# Side-chain swaps in a minibinder against ribonuclease P protein

The target is the ribonuclease P protein component from Chloroflexota.

Target sequence: MSLSTKKRIKRPEEFHYVFECGRRYSSRFVNVIVSRNEFGYSRLGLAVGKRVGNAVTRNLVKRRLRNIFSLMDTISGWDVVIVAKYGCSDASFTKLTLVIRKLLLRAGVSMHSPRSYGNGTL

Starting minibinder: QEEEEEEEEREKFRNLQRLFFYYYFLDDGDDAAKKAKKTFKQLMKQAKKLEKKGLLTSYEARALELLMEMYAKEQ

All structures and effects on binding described here come from computational prediction, not measurement.

## The first helix and its neighbours

The first candidate combines R18K, L26R, A33Y and E60Q. As long as these swaps are included, the binder is predicted to underperform its parent sequence, the starting design. Originally, Leu26 in the binder's first helix lies against target Pro12 and Phe15, Ala33 in its second helix meets target Lys50, and Glu60 in its third sits near the like-charged target Glu20. Binder Arg18 only grazes target Glu13. The candidate has no reliable placement on the target. Putting a charge on the hydrophobic Pro12–Phe15 patch could be costly, but no swap can be singled out.

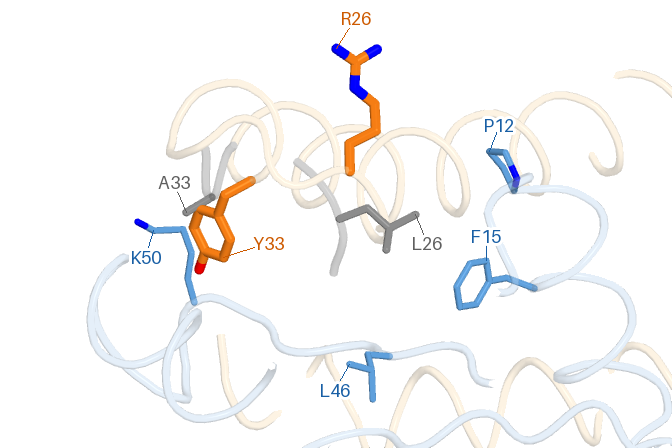
L26R and A33Y near target Pro12, Phe15, Leu46 and Lys50, with old side chains in gray, new ones in orange and target residues in blue. Each close-up shows one of several predicted models, with close polar atoms joined by dashes; the text goes by what most predictions agree on, which may be fewer bonds.

R18I may render the binder more potent at binding the target than the parent sequence, according to the prediction. Where arginine only brushes target Glu13, isoleucine nestles against target Pro12, Glu13 and His16. Binder Arg14 also reaches target His16, and binder Tyr22 reaches target Pro12. A compact, branched hydrocarbon probably suits these ring surfaces better than a long, charged chain. R18I is carried forward.

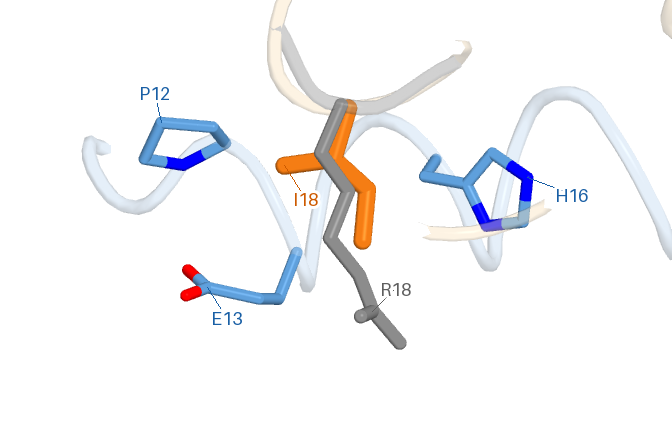
R18I beside target Pro12, Glu13 and His16.

In the event of Y24W, predicted affinity for the target decreases. Tyr24, in the binder's first helix, rests on target Gly49 and Lys50 and hydrogen-bonds to Lys50 through its backbone. Tryptophan preserves that bonding but trades Gly49 for target Arg51, while binder Arg62 loses its hydrogen bond to the backbone of target Gly22. In this pose, the larger ring seems to unsettle the fit.

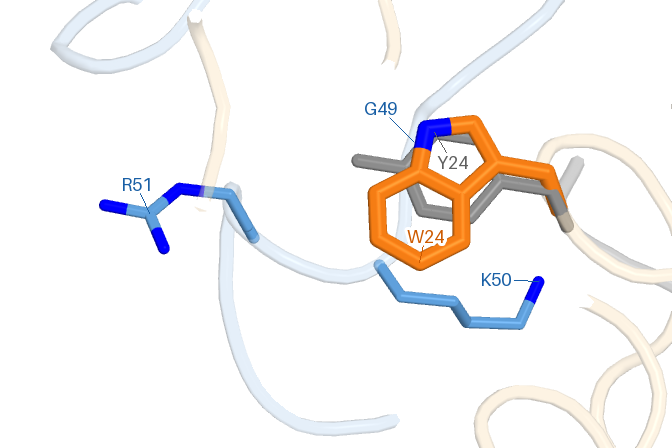
Y24W beside target Gly49, Lys50 and Arg51.

## The surface around target Phe19, Ala47 and Val83

Carrying F25Y, L67R, M70L and E74S, the modelled complex appears far less stable than that of the parent sequence. In the parent, binder Phe25 covers target Ala47, Val48, Gly49 and Val83. From the third helix, binder Leu67 and Met70 both contact target Phe19, with Met70 extending to target Asn31 and Val83, while binder Glu74 is peripheral. The candidate finds no dependable pose. Bringing a hydroxyl and a charge onto this largely nonpolar surface is a plausible cause, though the effects cannot be separated.

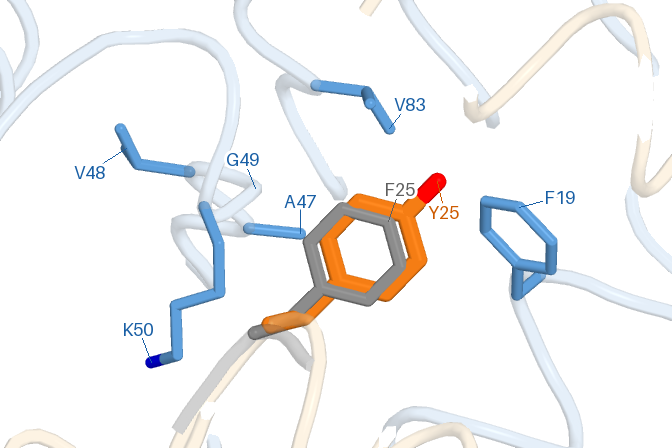
F25Y among target Phe19, Ala47, Val48, Gly49, Lys50 and Val83.

In the variant with F25Y, D28L, Y59M and E69Q, the binder's predicted hold on the target is much weaker. Again, no convincing complex emerges. The swaps remove the charges behind the salt bridges from binder loop residue Asp28 to target Arg58 and from binder Glu69 to target Arg24, whereas binder Tyr59 has little contact to lose. F25Y is shared with the previous candidate, which makes it a suspect without isolating it.

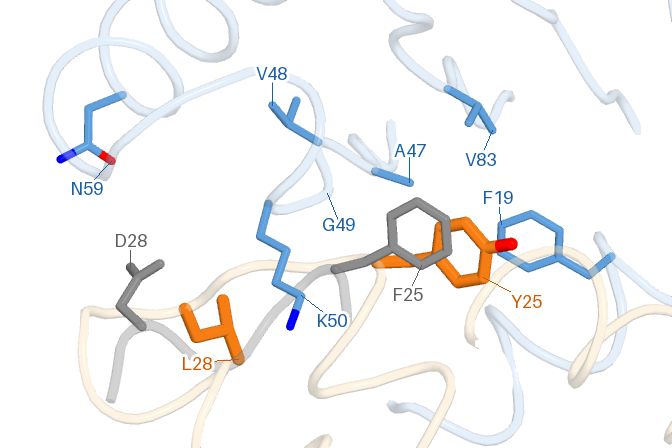
F25Y and D28L near target Phe19, Ala47, Val48, Gly49, Lys50, Asn59 and Val83.

The next candidate joins Q17N, F21G, F25L and E60G, and the predicted effect is reduced binding. On the binder's first helix, Asn17 still touches target His16 but lacks the hydrogen bond made by glutamine, and Gly21 gives up the phenyl ring's contact with target Phe15 and Phe19. Binder Leu25 meets target Phe19 and Ala47 and forms backbone hydrogen bonds with target Val48 and Gly49, but leaves Val83. Binder Gly60 makes a backbone hydrogen bond to target Glu20. The new bonds apparently do not make up for the lost packing, and glycine may also loosen the helices.

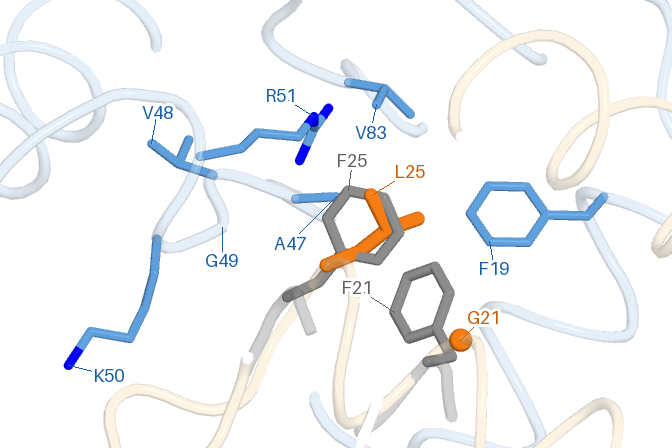
F25L and F21G near target Phe19, Ala47, Val48, Gly49, Lys50, Arg51 and Val83.

As long as F21N, Y24K, D28A and Y59V are included, the binder is expected to fall far short of the parent sequence. Its position on the target becomes uncertain. Polar side chains replace the binder rings that cover target Phe15 and Phe19 (position 21) and Gly49 and Lys50 (position 24), and the salt bridge to target Arg58 is forfeited. Any of these changes could contribute.

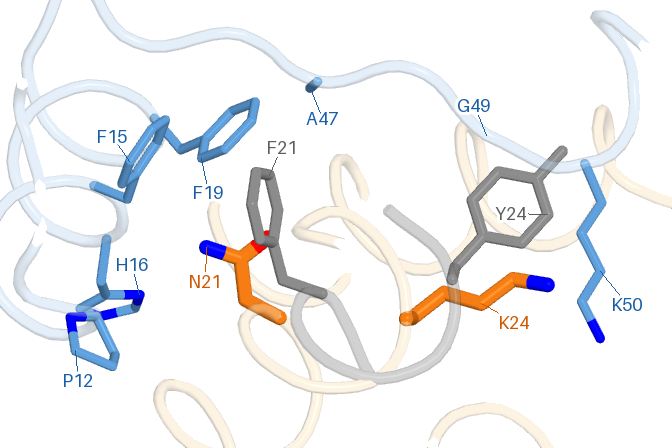
F21N and Y24K near target Pro12, Phe15, His16, Phe19, Ala47, Gly49 and Lys50.

M70S may render the binder more potent than the parent sequence, as modelled. Methionine lies across target Phe19, Asn31 and Val83, whereas serine only skims target Arg51 and Val83. Meanwhile, binder Ala63 gains contact with target Phe19. One reading is that a small residue lets the third helix seat more closely, which outweighs the packing it surrenders. M70S joins R18I in the parent sequence.

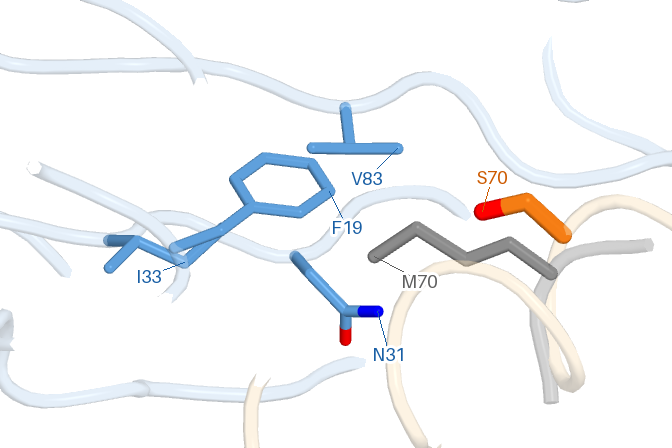
M70S near target Phe19, Asn31, Ile33 and Val83.

## The aromatic face of the first helix

In the event of F21L, computed affinity drops sharply. Binder Phe21 by now spans target Pro12, Phe15, Phe19 and Ala47, and with leucine no trustworthy pose is found. Since leucine is also hydrophobic, the site probably needs the breadth and flat shape of a ring. This agrees with the poorer predictions for the candidates containing glycine or asparagine here.

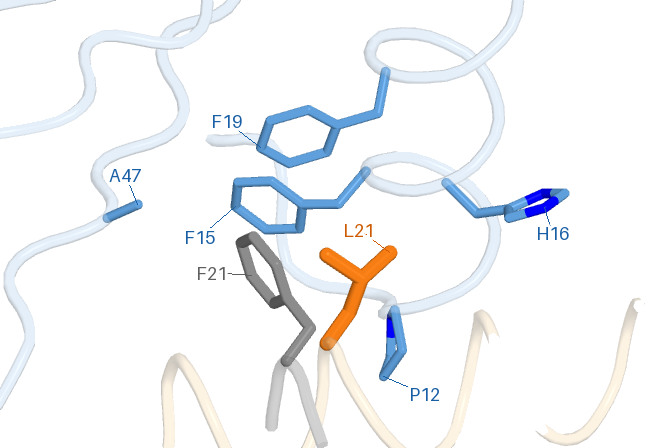
F21L among target Pro12, Phe15, His16, Phe19 and Ala47.

Carrying Y22F, the complex is predicted to be far less stable than the parent's. Either ring at binder position 22 rests on target Pro12. Elsewhere, binder Ala63 loses target Phe19, while binder Phe25 gains a backbone hydrogen bond with target Val48 and binder Asp28 a salt bridge with target Lys62. These contacts do not explain why removing a hydroxyl costs so much.

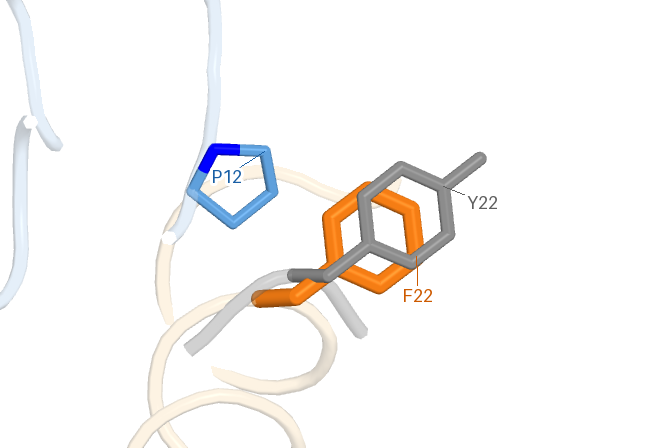
Y22F beside target Pro12.

In the F25W variant, the modelled hold on the target is much weaker. Tryptophan retains the contacts with target Ala47, Val48, Gly49 and Val83, and adds target Phe19 and a backbone hydrogen bond with Val48. However, binder Phe21 leaves target Ala47, and binder Tyr24 loses its backbone-to-backbone bond with target Lys50. The bulkier ring seems to gain contact at its neighbours' expense. With tyrosine and leucine also appearing only in poorer candidates, phenylalanine looks the best fit.

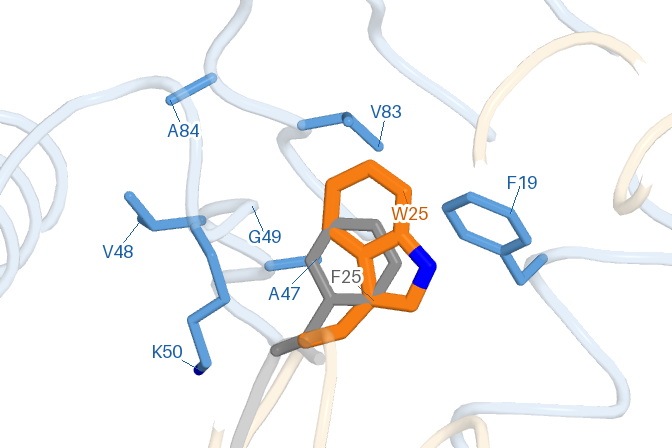
F25W among target Phe19, Ala47, Val48, Gly49, Lys50, Val83 and Ala84.

## The third helix and the edges of the interface

The next swap is L66I, and the prediction is enhanced binding. Leucine in the binder's third helix contacts target Phe19 and Arg24, and isoleucine keeps these while adding target Ile33. Binder Arg62 settles against target Glu20, binder Glu69 hydrogen-bonds to target Asn31, and the backbone of binder Tyr71 bonds to target Arg51, although binder Leu26 loses target Phe15. As the two side chains are isomers, branching nearer the backbone probably gives the better fit against the target's strands. L66I is retained.

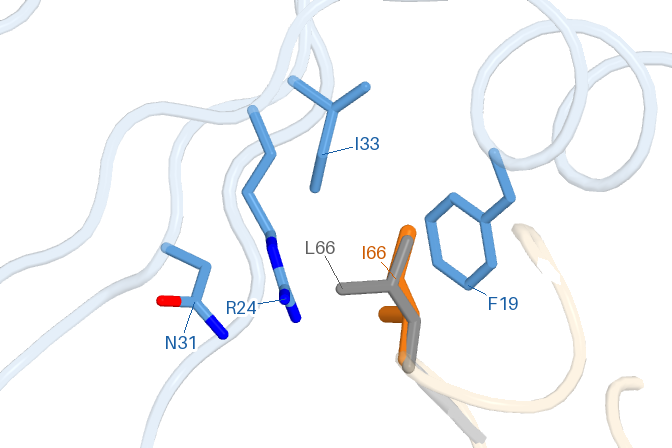
L66I among target Phe19, Arg24, Asn31 and Ile33.

As long as Y24W is included, now alongside M70S and L66I, the binder is predicted to underperform the parent sequence by a wide margin. Tryptophan keeps target Gly49 and Lys50 and leans on target Arg51, but lacks tyrosine's hydrogen bond to the Arg51 backbone. Binder Phe21 slips from target Pro12 and Ala47 toward His16. Losing that bond and disturbing Phe21 may together account for the larger penalty this time.

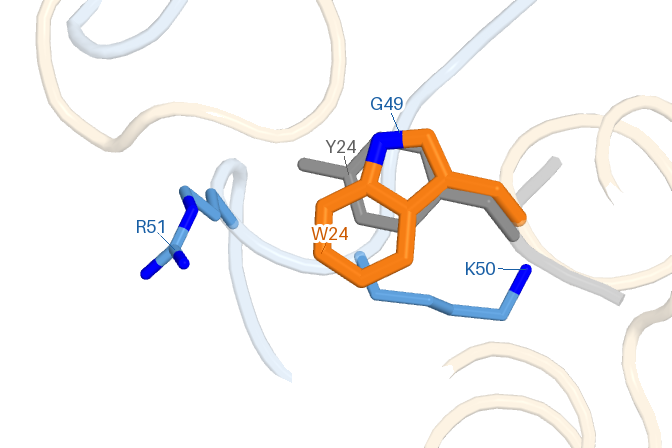
Y24W near target Gly49, Lys50 and Arg51.

Together, Q17R, I18Q, R62K and K73I may render the binder less potent in the model than the parent sequence. Binder Arg17 gains a salt bridge with target Glu20, but binder Gln18 only grazes the Pro12, Glu13 and His16 surface that isoleucine covers. Binder Lys62 keeps the hydrogen bonds to the backbone of target Glu20 and Gly22 without arginine's packing against Glu20, and binder position 73 stays marginal. The loss of Ile18 is a likely contributor given the earlier R18I result, though it is not isolated here.

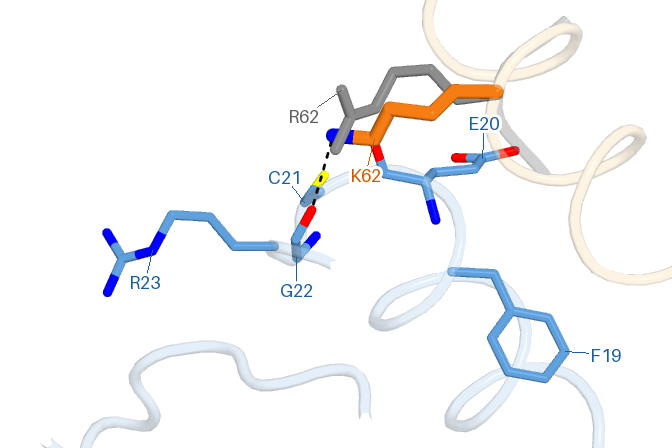
R62K near target Phe19, Glu20, Cys21, Gly22 and Arg23.

In the event of Y23D, affinity is expected to decrease. Binder position 23 engages target Lys50 through a backbone hydrogen bond, which aspartate preserves, and the only contact lost is the distant packing of binder Arg62 against target Glu20. The contacts offer little explanation, but aspartate is a poor helix former and might destabilize the first helix.

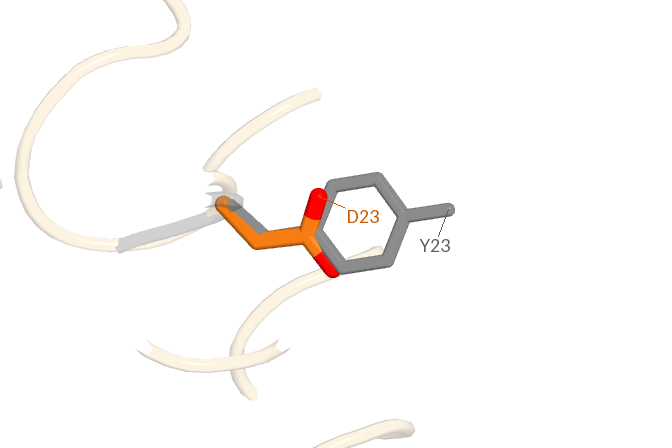
Y23D, with no target residue close enough to be drawn.

Carrying Y24W, Y59K, R62N and E74Q, the predicted complex appears more stable than that of the parent sequence. The pose shifts, and binder Trp24 leaves the target's Gly49–Arg51 stretch to lie on Phe19, Ala47 and Val83, a nonpolar surface suited to a large ring. Binder Lys59 contacts target Cys21 as well as the oppositely charged Glu20. Binder Asn62 hydrogen-bonds to the backbone of target Phe19 in addition to Glu20 and Gly22. Binder Gln74 stays against target Lys85 but loses the bond to the target Tyr86 backbone. Tryptophan alone is unfavorable in both earlier candidates, so its accommodation probably depends on the accompanying swaps and the new pose. All four are kept.

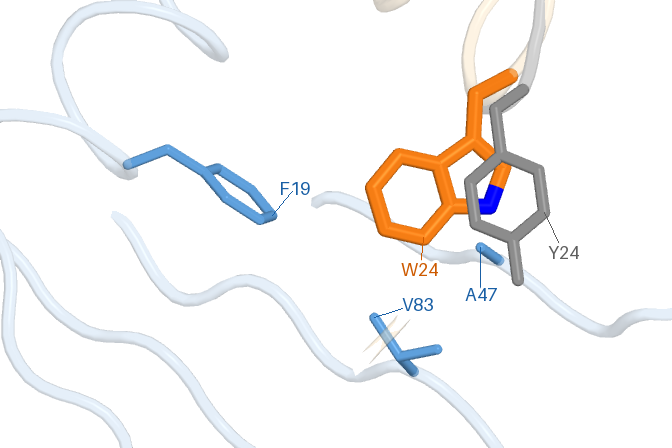
Y24W near target Phe19, Ala47 and Val83, with the old binder laid onto the new pose.

## The interface as a whole

This last candidate is the best overall, carrying R18I, Y24W, Y59K, R62N, L66I, M70S and E74Q. Its interface is confidently modelled, and it is predicted to bind far better than the starting design.

Final sequence: QEEEEEEEEREKFRNLQILFFYYWFLDDGDDAAKKAKKTFKQLMKQAKKLEKKGLLTSKEANALEILMESYAKQQ

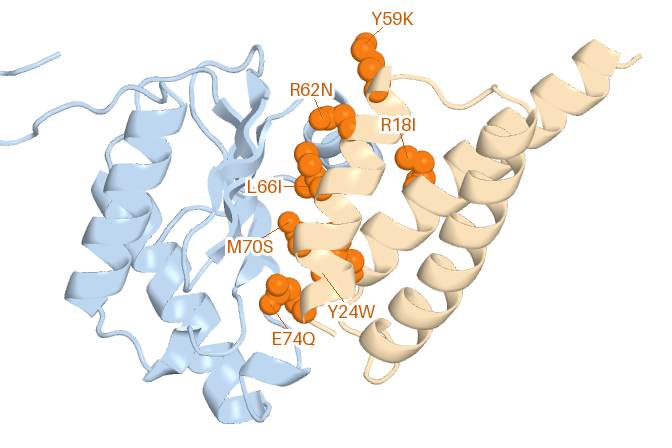
The whole final complex, with the target in pale blue, the binder in pale orange and side chains that differ from the start as orange spheres.

The predictions favor a binder that encloses target Phe19 between two helices and covers the nonpolar surface around it. On the binder's first helix, they favor isoleucine at 18 and tyrosine at 22 against target Pro12, phenylalanine at 21 and 25 against target Phe15 and Phe19, and retention of Leu26 beside them. Tryptophan at 24 is favored only with its companion swaps, in the pose that puts it on target Ala47 and Val83.

On the binder's third helix, they favor isoleucine at 66 reaching target Ile33 and a small serine at 70 facing target Val83, with Ala63 and Leu67 retained against target Phe19. The best design also has a hydrogen-bond donor at 62 for the target backbone around Glu20, and lysine at 59 beside that acidic residue, though neither swap is tested alone.

The predictions argue against shrinking binder Phe21, enlarging Phe25, removing the hydroxyl of Tyr22 or placing aspartate at 23. Combinations that put charged or polar side chains on the hydrophobic patch also fare poorly. Added contact at one position is not enough when it displaces the neighbouring rings.